Target, a calcium-binding protein from Nocardioides: MLGLVVATLVVTAGPAAARVVEGTAGNDHLDGKDSADVLRAKAGDDLLHAFPGHDRLYGGSGRDALYGGPGDDVLRGGGGRDHLSANEGNDVLHAGGNDFIDAGRNRDHVIVRRAKPGMEIHCAEGRDRLTFHGSHRGVKVIGCEKVRTVR

Starting antibody Fv and first template, with each chain numbered sequentially from 1: VH: EVQLVQSGAEVKKPGESLKISCKGSGYDFTESSIGWVRQMPGKGLEWMGVIILRYNARRYSPSFQGQVTISADKSISTAYLQWSSLKASDTAMYYCARWGGFWGYPEEYGNEDVWGKGTTVTVSS VL: QSVLTQPPSASGTPGQRVTISCSGSSSNIEYGNVYWYQQLPGTAPKLFIYRNNERPSGVPDRFSGSKSGTSASLAISGLRSEDEADYYCAADDYYYFIAVFGTGTKVTVL

Predicted structure:
């Protein structure tokens, strides 16, 4: 059985385990709490509000809006035209297509795959990195300090 | 041609219920968020809450949570603000407005702001 | 307490620059977007600044917004008599995912 790796999540004994919130195939509104959360919206046009904490937000397919809030967050728009707003913290944003990205303050890393014209990236304040995988013709980039292209 | 039309002035007694309306026209109502703002006589603006129509979600200011209900009927492009039991302190002007903030992404509206003209509510015994 | 603090009044003569401060917190002004509204007597508020420093179509460029830390500012350069109004700041609060208004500033043109 080659190529299948099953990662075991190590759950540490902390104040609270990460809370997982799952959406449906329809349009959902997912709220996190003041803890580390995992928000998985799935299909549909979804709105994700993570609140403070170190959160992971997955938009899935459809036109999604992801708001990380304070804390070091991971935002993944998925398919469709998405709006990713990481706010404060050292965030990692995975974007594609013609997404709108606002990395916010602090040291962020914006990672772009399969960019299309109409994509707009605001790195804002902080020492931000922007990594493009492949072509990014027609992408608007504002305020990013370190931009690189990887083949 | 984009506008929000609010229901007419109301004169009520304490303890009565009330539902006021805000009808949108000239745009895709379901792609927007409608916020409600209170202004008591001679006072400033207070954000009450929002209904996010694209996601069928609601958010209230803590000061108004449990005090009012925000709702909408998408089939007639109308948002509502309602009280189950009015108080004299509810005497105010109530505005509805199309909100763009972090409650969605109404890109087709650009940076254009839309407010109703307000509904005056007077609550007195 | 979700209220932004503004001076109750500000004044200037025609042509002067007037600034209006707005004091909040890290959860709203510092981390969130700031907005400014003009309200003429007997009318609904009108958006003059959004996303901290951007102007909607039709708003003169003599209106400018800025923020630093937990404070924001509206500047009106080249003050005109038609600028006499109440001005409110507002901000998104990213701790509660709500919006909040400031206490308001009455601008008088002398």
């Amino acid at each position: 059985m080659l190529g299948l790796v099953v990662a075991t999540l190590v759950v540490t004994a902390g104040p609270a385990a990460a809370r997982v919130v799952e959406g449906t195939a329809g349009n959902d509104h997912l709220d996190g709490k003041d803890s580390a959360d995992v928000l998985r919206a799935k299909a549909g046009d979804d709105l994700l509000h993570a609140f403070p904490g170190h959160d992971r937000l997955y938009g899935g397919s459809g036109r999604d809006a992801l708001y990380g809030g304070p804390g070091d967050d991971v935002l993944r728009g998925g398919g469709g035209r998405d709006h990713l707003s990481a706010n404060e913290g050292n965030d990692v944003l995975h974007a594609g297509g013609n997404d709108f990205i606002d990395a916010g303050r602090n040291r962020d890393h914006v990672i772009v795959r399969r960019a299309k014209p109409g994509m707009e990236i605001h790195c804002a304040e902080g020492r931000d990195r922007l990594t493009f995988h492949g072509s990014h013709r027609g992408v608007k980039v504002i305020g990013c300090e370190k931009v690189r292209t990887v083949r | 041609e984009v506008q929000l039309v609010q229901s007419g002035a109301e004169v009520k007694k304490p303890g009565e219920s009330l539902k006021i309306s805000c009808k949108g026209s000239g745009y895709d109502f379901t792609e927007s968020s409608i916020g409600w703002v209170r202004q008591m006589p001679g006072k400033g603006l207070e954000w009450m809450g929002v209904i996010i129509l694209r996601y069928n979600a609601r958010r209230y200011s803590p000061s108004f949570q449990g005090q009012v209900t925000i709702s909408a009927d998408k089939s007639i492009s109308t948002a509502y603000l309602q009280w189950s039991s009015l108080k004299a302190s509810d005497t105010a002007m109530y505005y509805c407005a199309r909100w763009g903030g972090f409650w969605g992404y109404p890109e087709e509206y650009g940076n254009e702001d839309v407010w109703g003209k307000g509904t005056t509510v007077t609550v007195s015994s | 307490q979700s209220v932004l603090t503004q001076p109750p009044s500000a004044s200037g003569t025609p042509g002067q620059r007037v600034t209006i401060s707005c004091s909040g917190s890290s959860s709203n002004i510092e981390y969130g977007n700031v907005y400014w509204y003009q309200q003429l007597p007997g009318t609904a508020p009108k958006l003059f600044i959004y996303r901290n420093n951007e102007r909607p179509s039709g708003v003169p460029d003599r209106f400018s917004g800025s923020k630093s830390g937990t404070s924001a500012s509206l500047a009106i350069s080249g003050l005109r008599s038609e600028d006499e109004a109440d001005y409110y700041c507002a901000a998104d609060d990213y701790y509660y995912f709500i919006a909040v208004f400031g206490t308001g500033t009455k601008v008088t043109v002398l």

No binding has been measured here: the structures and the effects of every replacement are computed predictions.

## Heavy-chain R59Y

Problem: R59 sits in CDR-H2. One mutant swaps this long, positively charged side chain for an aromatic, uncharged tyrosine. What happens to predicted binding?

Solution: R59Y is predicted to diminish binding, so the template stays. In the template, R59 forms a salt bridge with target D31 and hydrogen bonds to target H29 and H49. The model cannot place Y59 reliably. The likely reason is charge: tyrosine cannot replace a salt bridge to an acid.

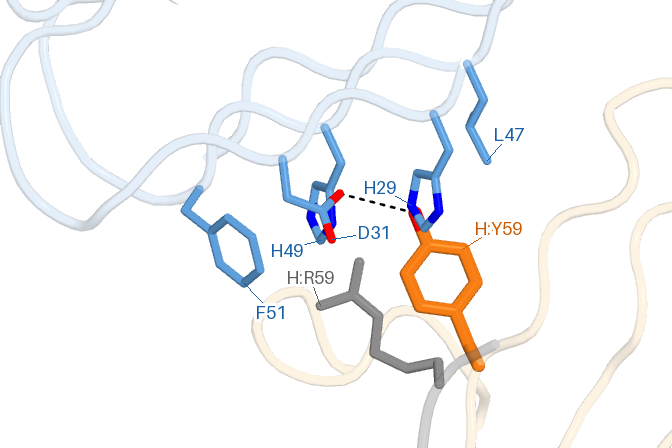
Heavy-chain R59Y, with the old side chain in gray, the new one in orange and target residues, including H29, D31 and H49, in blue. These views use one predicted model apiece and draw its polar contacts as dashes; the description keeps to bonds found in a majority of the models.

## Heavy-chain Y105T with light-chain F97Y

Problem: This mutant shortens a CDR-H3 tyrosine to threonine and adds a hydroxyl to a CDR-L3 phenylalanine. Does the pair matter?

Solution: The pair is predicted to be harmless, neither better nor worse, and the template is kept. Heavy-chain Y105 packs against target R81 and H83, while T105 has no lasting contact. Light-chain Y97 still packs on H49 and F51; it gives up Y67 but gains A50, including a hydrogen bond to that residue's backbone. Perhaps the retained aromatic ring offsets the loss at 105, though the two effects are not separated.

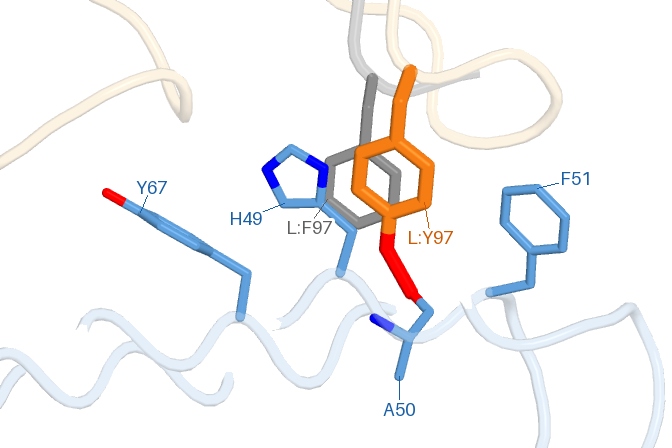
Light-chain F97Y near target H49, A50, F51 and Y67.

## Heavy-chain Y55I with G104N

Problem: In CDR-H2, Y55 becomes isoleucine, which is greasy but not aromatic. In CDR-H3, G104 gains a polar side chain as asparagine. Is this mutant an improvement?

Solution: No, it is expected to reduce affinity, and the template stands. Y55 packs on target D45, D46 and L47, and the backbone of G104 hydrogen-bonds to Y67. Neither new residue is placed with confidence. Losing the aromatic ring at 55 may contribute, but the blame cannot be divided between the two.

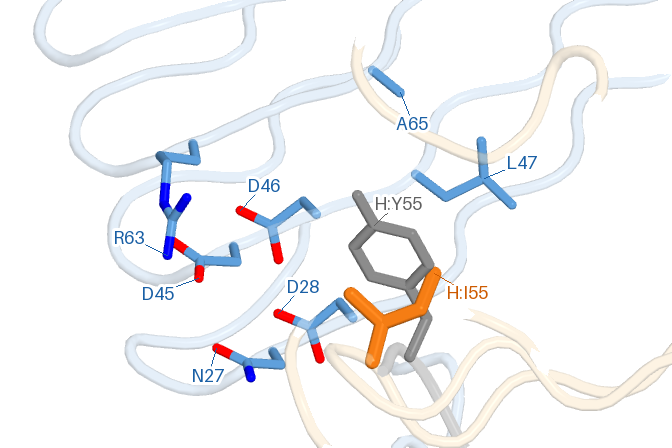
Heavy-chain Y55I, with target residues including D45, D46 and L47.

## Heavy-chain Y55F with A57G and E107Q

Problem: Position 55 now keeps its ring but loses its hydroxyl. Alongside it, A57 in CDR-H2 shrinks to glycine, and E107 in CDR-H3 becomes the uncharged glutamine. What is the joint effect?

Solution: The trio is predicted to boost binding and becomes the new template. F55 keeps the packing on target D45, D46 and L47, and its backbone now pairs with that of H29. G57 has only slight contact with H29, which A57 packed against, and residue 107 makes no lasting contact in either form. Elsewhere, the side chains of heavy-chain N56 and Y105 gain hydrogen bonds to the backbones of N27 and R63. An aromatic ring seems to be what site 55 needs, but the gain belongs to the group.

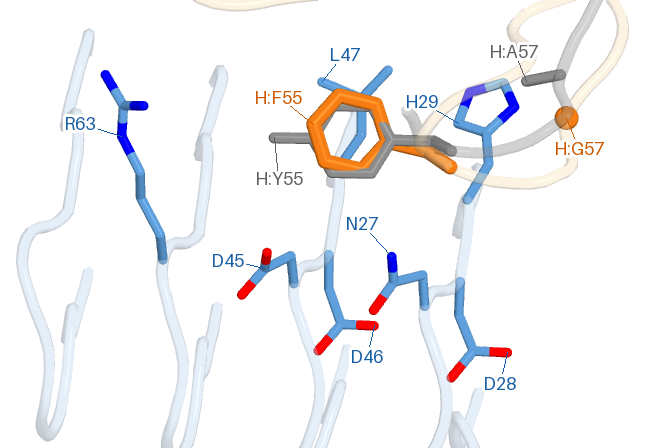
Heavy-chain Y55F and A57G, with target residues including H29, D45, D46 and L47.

## Heavy-chain F102V with Y105H

Problem: Two CDR-H3 aromatics change: F102 to the smaller valine, and Y105 to histidine. Can the loop absorb both?

Solution: Apparently not: the mutant is predicted to be harmful, and the template is retained. V102 still packs on target Y67 but loses the backbone hydrogen bond to H49. H105 trades its contacts with R63 and A65 for H83 and the backbone of D64. Valine's smaller size may weaken the packing, although either replacement could be responsible.

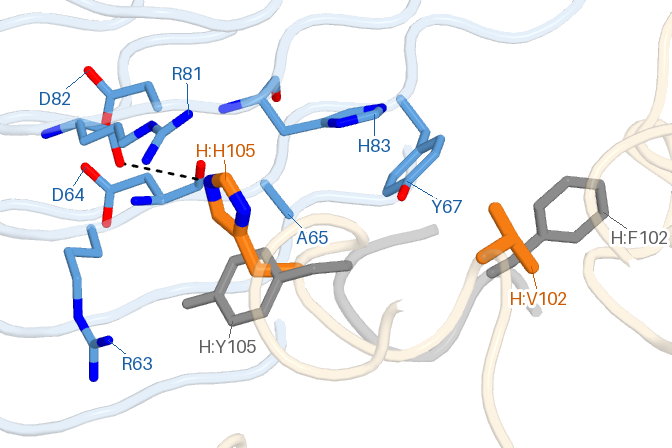
Heavy-chain F102V and Y105H, with target residues including R63, D64, Y67 and H83.

## Heavy-chain I52L with F102K and P106L

Problem: I52 in CDR-H2 becomes its isomer leucine. In CDR-H3, F102 becomes positively charged lysine and P106 becomes leucine. How does this mutant fare?

Solution: It is predicted to diminish binding, leaving the template in place. L52 holds target L47 only weakly, L106 loses P106's packing on H83, and F102's contacts with H49 and Y67 disappear. K102 instead lies near target R81, and the repulsion between like charges is a plausible cost. The three effects remain entangled.

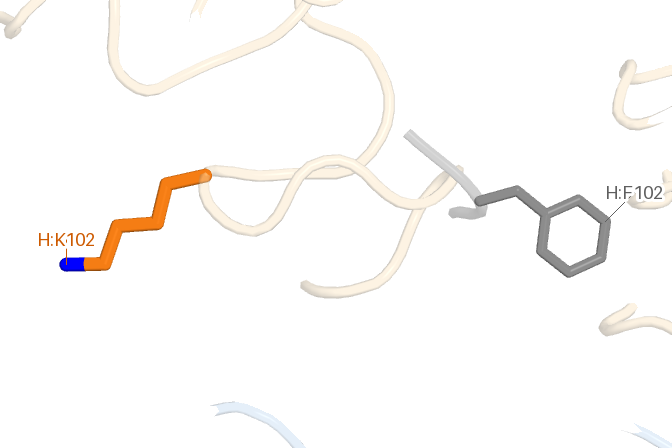
Heavy-chain F102K, with the old binder laid onto the new pose; no target residue is close enough to be drawn.

## Heavy-chain F102I with light-chain Y31S

Problem: F102 becomes isoleucine, aliphatic and branched. In CDR-L1, Y31 shrinks to the small, polar serine. Does trimming both sites cost anything?

Solution: On the contrary, the pair is expected to enhance affinity and becomes the new template. I102 keeps both the backbone hydrogen bond to target H49 and the packing on Y67. S31 keeps its contacts with E88 but drops R105, which light-chain E30 now packs against. Isoleucine is evidently greasy enough to hold Y67 in the model; which replacement brings the gain is unresolved.

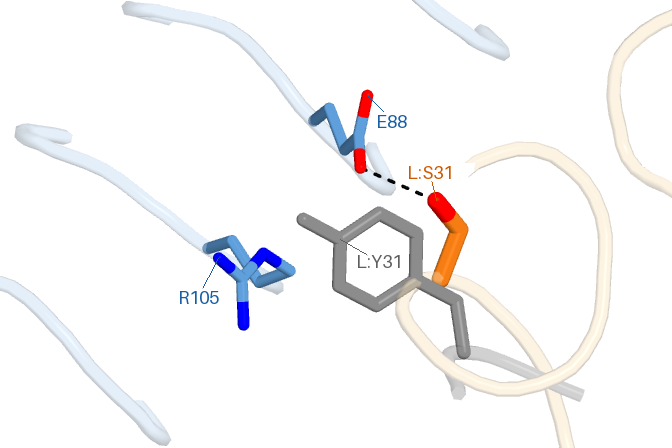
Light-chain Y31S near target E88 and R105.

## Heavy-chain R54I with I102S

Problem: R54 in CDR-H2 loses its charge as isoleucine, while I102 turns small and polar as serine. What follows?

Solution: A large loss: the mutant is predicted to be very harmful, and the template remains. R54 forms a salt bridge with target D45, and I102 packs on Y67. Neither replacement is positioned reliably. Isoleucine cannot pair with an acid, which probably matters, but S102 may share the blame.

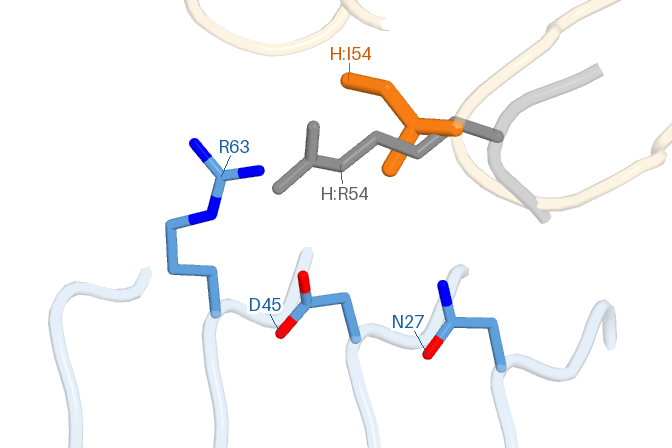
Heavy-chain R54I near target N27, D45 and R63.

## Heavy-chain G57A with I102F and Y105R

Problem: Two sites return to earlier residues, alanine at 57 and phenylalanine at 102, while Y105 becomes positively charged arginine. Is this a sound combination?

Solution: It is predicted to diminish binding greatly, so the template is unchanged. A57 packs on target H29 and F102 still packs on Y67, yet R105 loses Y105's contacts with R63 and A65. The R54 salt bridge with D45 also goes. A positive charge probably suits the surroundings of target R63 poorly, though the trio is not dissected.

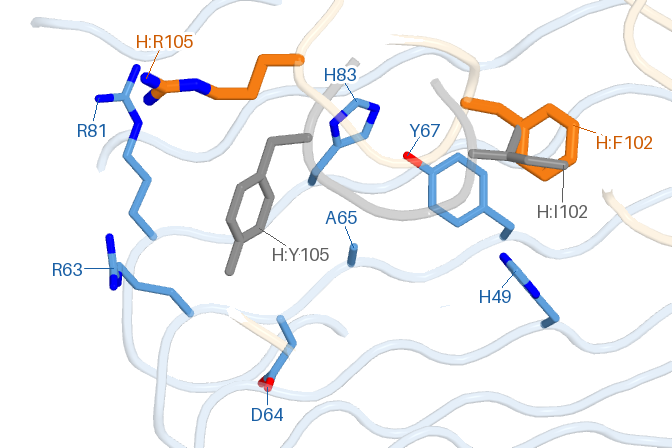
Heavy-chain I102F and Y105R, with target residues including H49, R63, A65 and Y67.

## Heavy-chain N56L with light-chain Y94W and Y95I

Problem: Polar N56 in CDR-H2 becomes greasy leucine. In CDR-L3, Y94 becomes the larger tryptophan and Y95 the non-aromatic isoleucine. Does more hydrophobic surface help?

Solution: Not here; affinity is expected to fall sharply, and the template holds. N56 hydrogen-bonds to the backbone of target N27, Y94 packs on Y67 and N87, and Y95 packs on P52. All three new side chains lack a dependable position. Leucine cannot make N56's side-chain hydrogen bond, one likely cost among three possible ones.

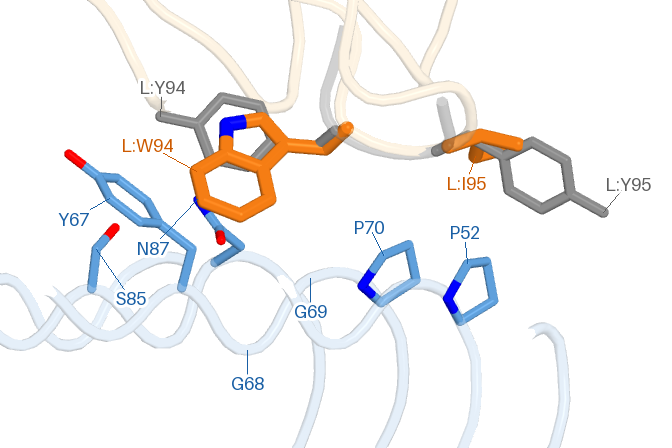
Light-chain Y94W and Y95I, with the mutant laid onto the earlier design's pose; target residues include P52, Y67 and N87.

## Heavy-chain I52Y

Problem: I52 alone becomes tyrosine, larger and aromatic. Is there room for it?

Solution: The replacement is predicted to be helpful and enters the template. Y52 keeps I52's packing on target H29 and L47 and adds H49. Heavy-chain E31 also gains a salt bridge with R63, although I102 loses its contacts with H49 and Y67. The larger aromatic surface plausibly outweighs that loss.

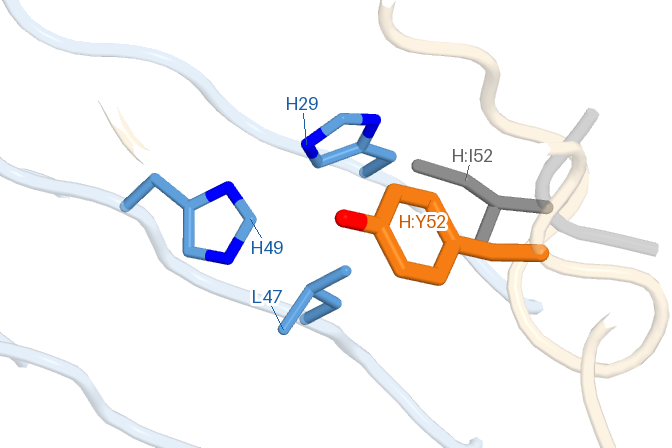
Heavy-chain I52Y near target H29, L47 and H49.

## Heavy-chain G57S with light-chain S31D and Y95N

Problem: G57 gains a small hydroxyl side chain, light-chain S31 becomes acidic, and Y95 becomes the smaller, polar asparagine. What is the net effect?

Solution: Strongly negative: the mutant is predicted to be very harmful, and the template survives. S57 gains packing and a hydrogen bond at target H29, and D31 packs on P70. However, N95 loses the hydrogen bond to E88 and most of the packing on P52 and P70, and the whole pose shifts. Asparagine's lack of a ring may explain part of this, but no single replacement is isolated.

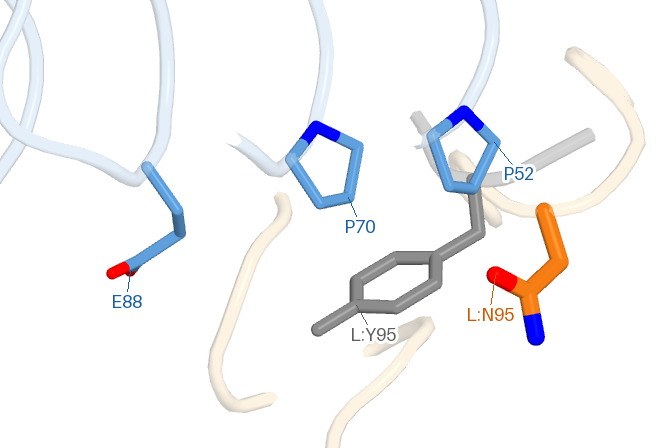
Light-chain Y95N near target P52, P70 and E88.

## Heavy-chain R54L

Problem: R54 alone becomes leucine, which is greasy and uncharged. Can it stand in?

Solution: It is expected to reduce affinity, so arginine stays in the template. L54 still packs on target D45, and its backbone still bonds to N27, but the salt bridge with D45 is gone. Losing the charge pair is the probable cause, even though it also removes a like-charge approach to R63.

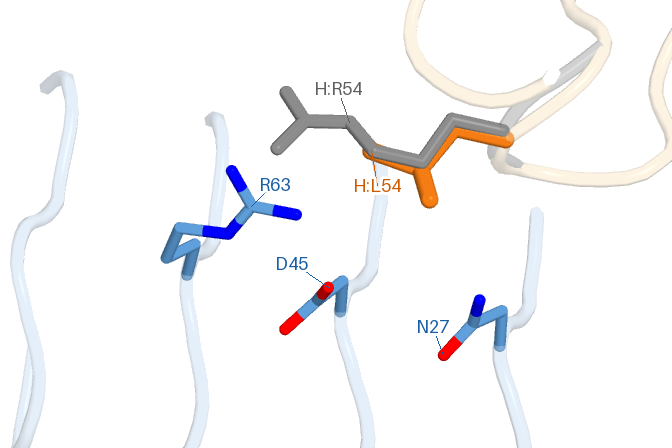
Heavy-chain R54L near target N27, D45 and R63.

## Heavy-chain R54G

Problem: The same arginine now becomes glycine, leaving no side chain. How does this compare with the template?

Solution: Binding is predicted to drop by a wide margin, and the template is kept. Only the backbone hydrogen bond to target N27 remains; both the packing and the salt bridge with D45 vanish. Glycine offers neither charge nor bulk, which fits the large loss.

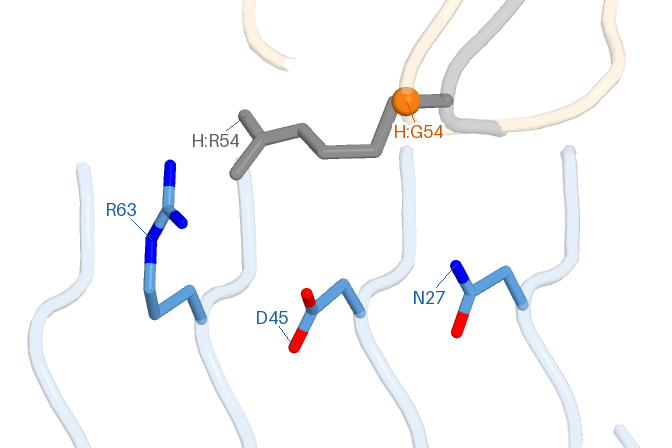
Heavy-chain R54G near target N27, D45 and R63.

## Heavy-chain Q107F with light-chain S31Y

Problem: Q107 in CDR-H3 becomes a large aromatic, and light-chain position 31 returns to tyrosine. Is the extra bulk useful?

Solution: The pair is predicted to be very harmful, and the template does not change. Y31 packs on target E88 and R105, while F107 makes no lasting contact. Elsewhere, heavy-chain Y52 loses H29 and H49, and N56 loses its bond to N27. The contacts at the replaced sites do not explain the result.

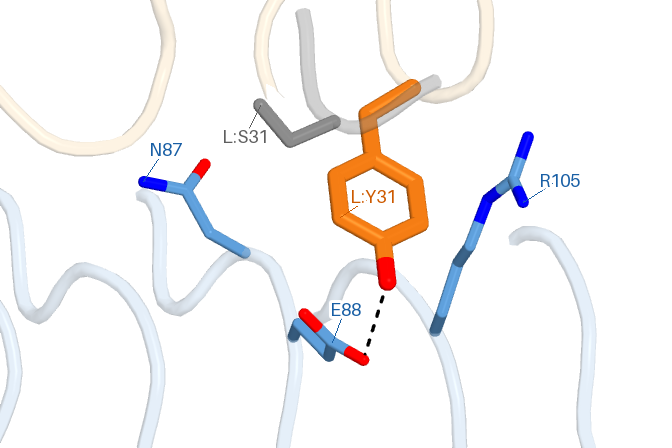
Light-chain S31Y near target N87, E88 and R105.

## Heavy-chain E108P with E112M

Problem: Two CDR-H3 acids lose their charge: E108 becomes proline and E112 methionine. Does either acid matter?

Solution: The mutant is predicted to diminish binding, so the template stands. E108 packs on and hydrogen-bonds to target H83; P108 has no steady contact. Residue 112 touches nothing lasting before or after. Losing the polar, charged group at 108 is the likelier cause, though the two are not tested apart.

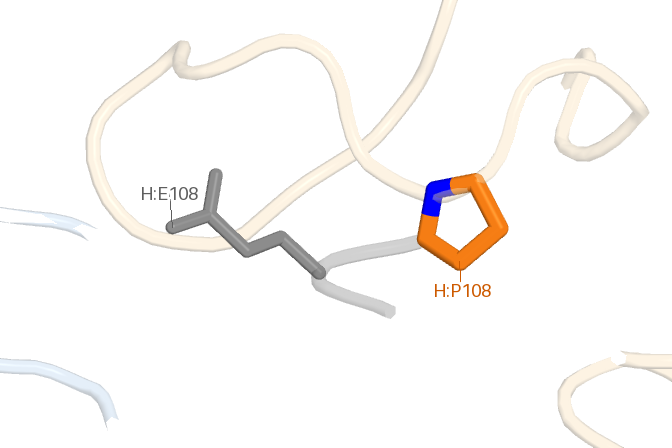
Heavy-chain E108P, with the old binder laid onto the new pose; no target residue is close enough to be drawn.

## The resulting design

The best design is the template formed by heavy-chain I52Y. It is predicted to bind far better than the start, with moderate confidence in its interface.

Final antibody Fv: VH: EVQLVQSGAEVKKPGESLKISCKGSGYDFTESSIGWVRQMPGKGLEWMGVIYLRFNGRRYSPSFQGQVTISADKSISTAYLQWSSLKASDTAMYYCARWGGIWGYPQEYGNEDVWGKGTTVTVSS VL: QSVLTQPPSASGTPGQRVTISCSGSSSNIESGNVYWYQQLPGTAPKLFIYRNNERPSGVPDRFSGSKSGTSASLAISGLRSEDEADYYCAADDYYYFIAVFGTGTKVTVL

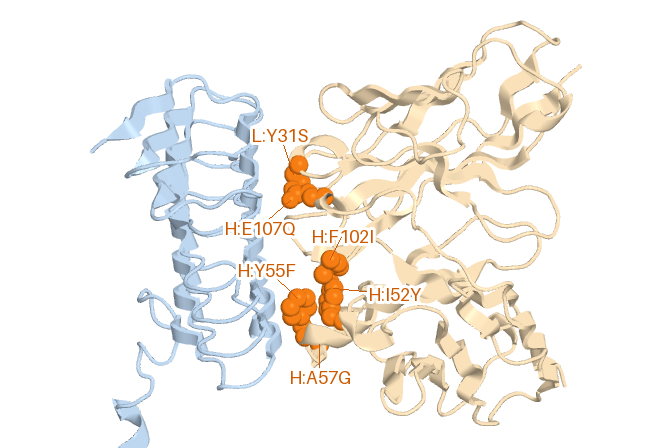
The whole final complex, with the target in pale blue, the binder in pale orange and the side chains that differ from the start as orange spheres.

## What this target wants from a binder

The predictions favor positive charge at two heavy-chain positions: R54, facing target D45, and R59, facing D31. Single replacements support both. Heavy-chain E31 complements target R63, although it is never varied.

Around target H29, L47 and H49, tyrosine at heavy-chain 52 is favored over isoleucine. An aromatic residue at 55 also looks preferable, but that evidence comes from combinations. So does the case for N56, E108 and light-chain Y95, whose polar contacts disappear in losing mutants.

Some sites stay open. Heavy-chain I102 and light-chain S31 arrive together in a successful pair, so their separate merits are unknown. Heavy-chain 105 tolerates threonine in one pair, while histidine and arginine appear only in losing groups. Light-chain 97 accepts either phenylalanine or tyrosine in the one pair that tests it.

The predictions advise against removing the arginines at 54 and 59. More tentatively, they also caution against adding positive charge at heavy-chain 102 or 105, near target R81 and R63.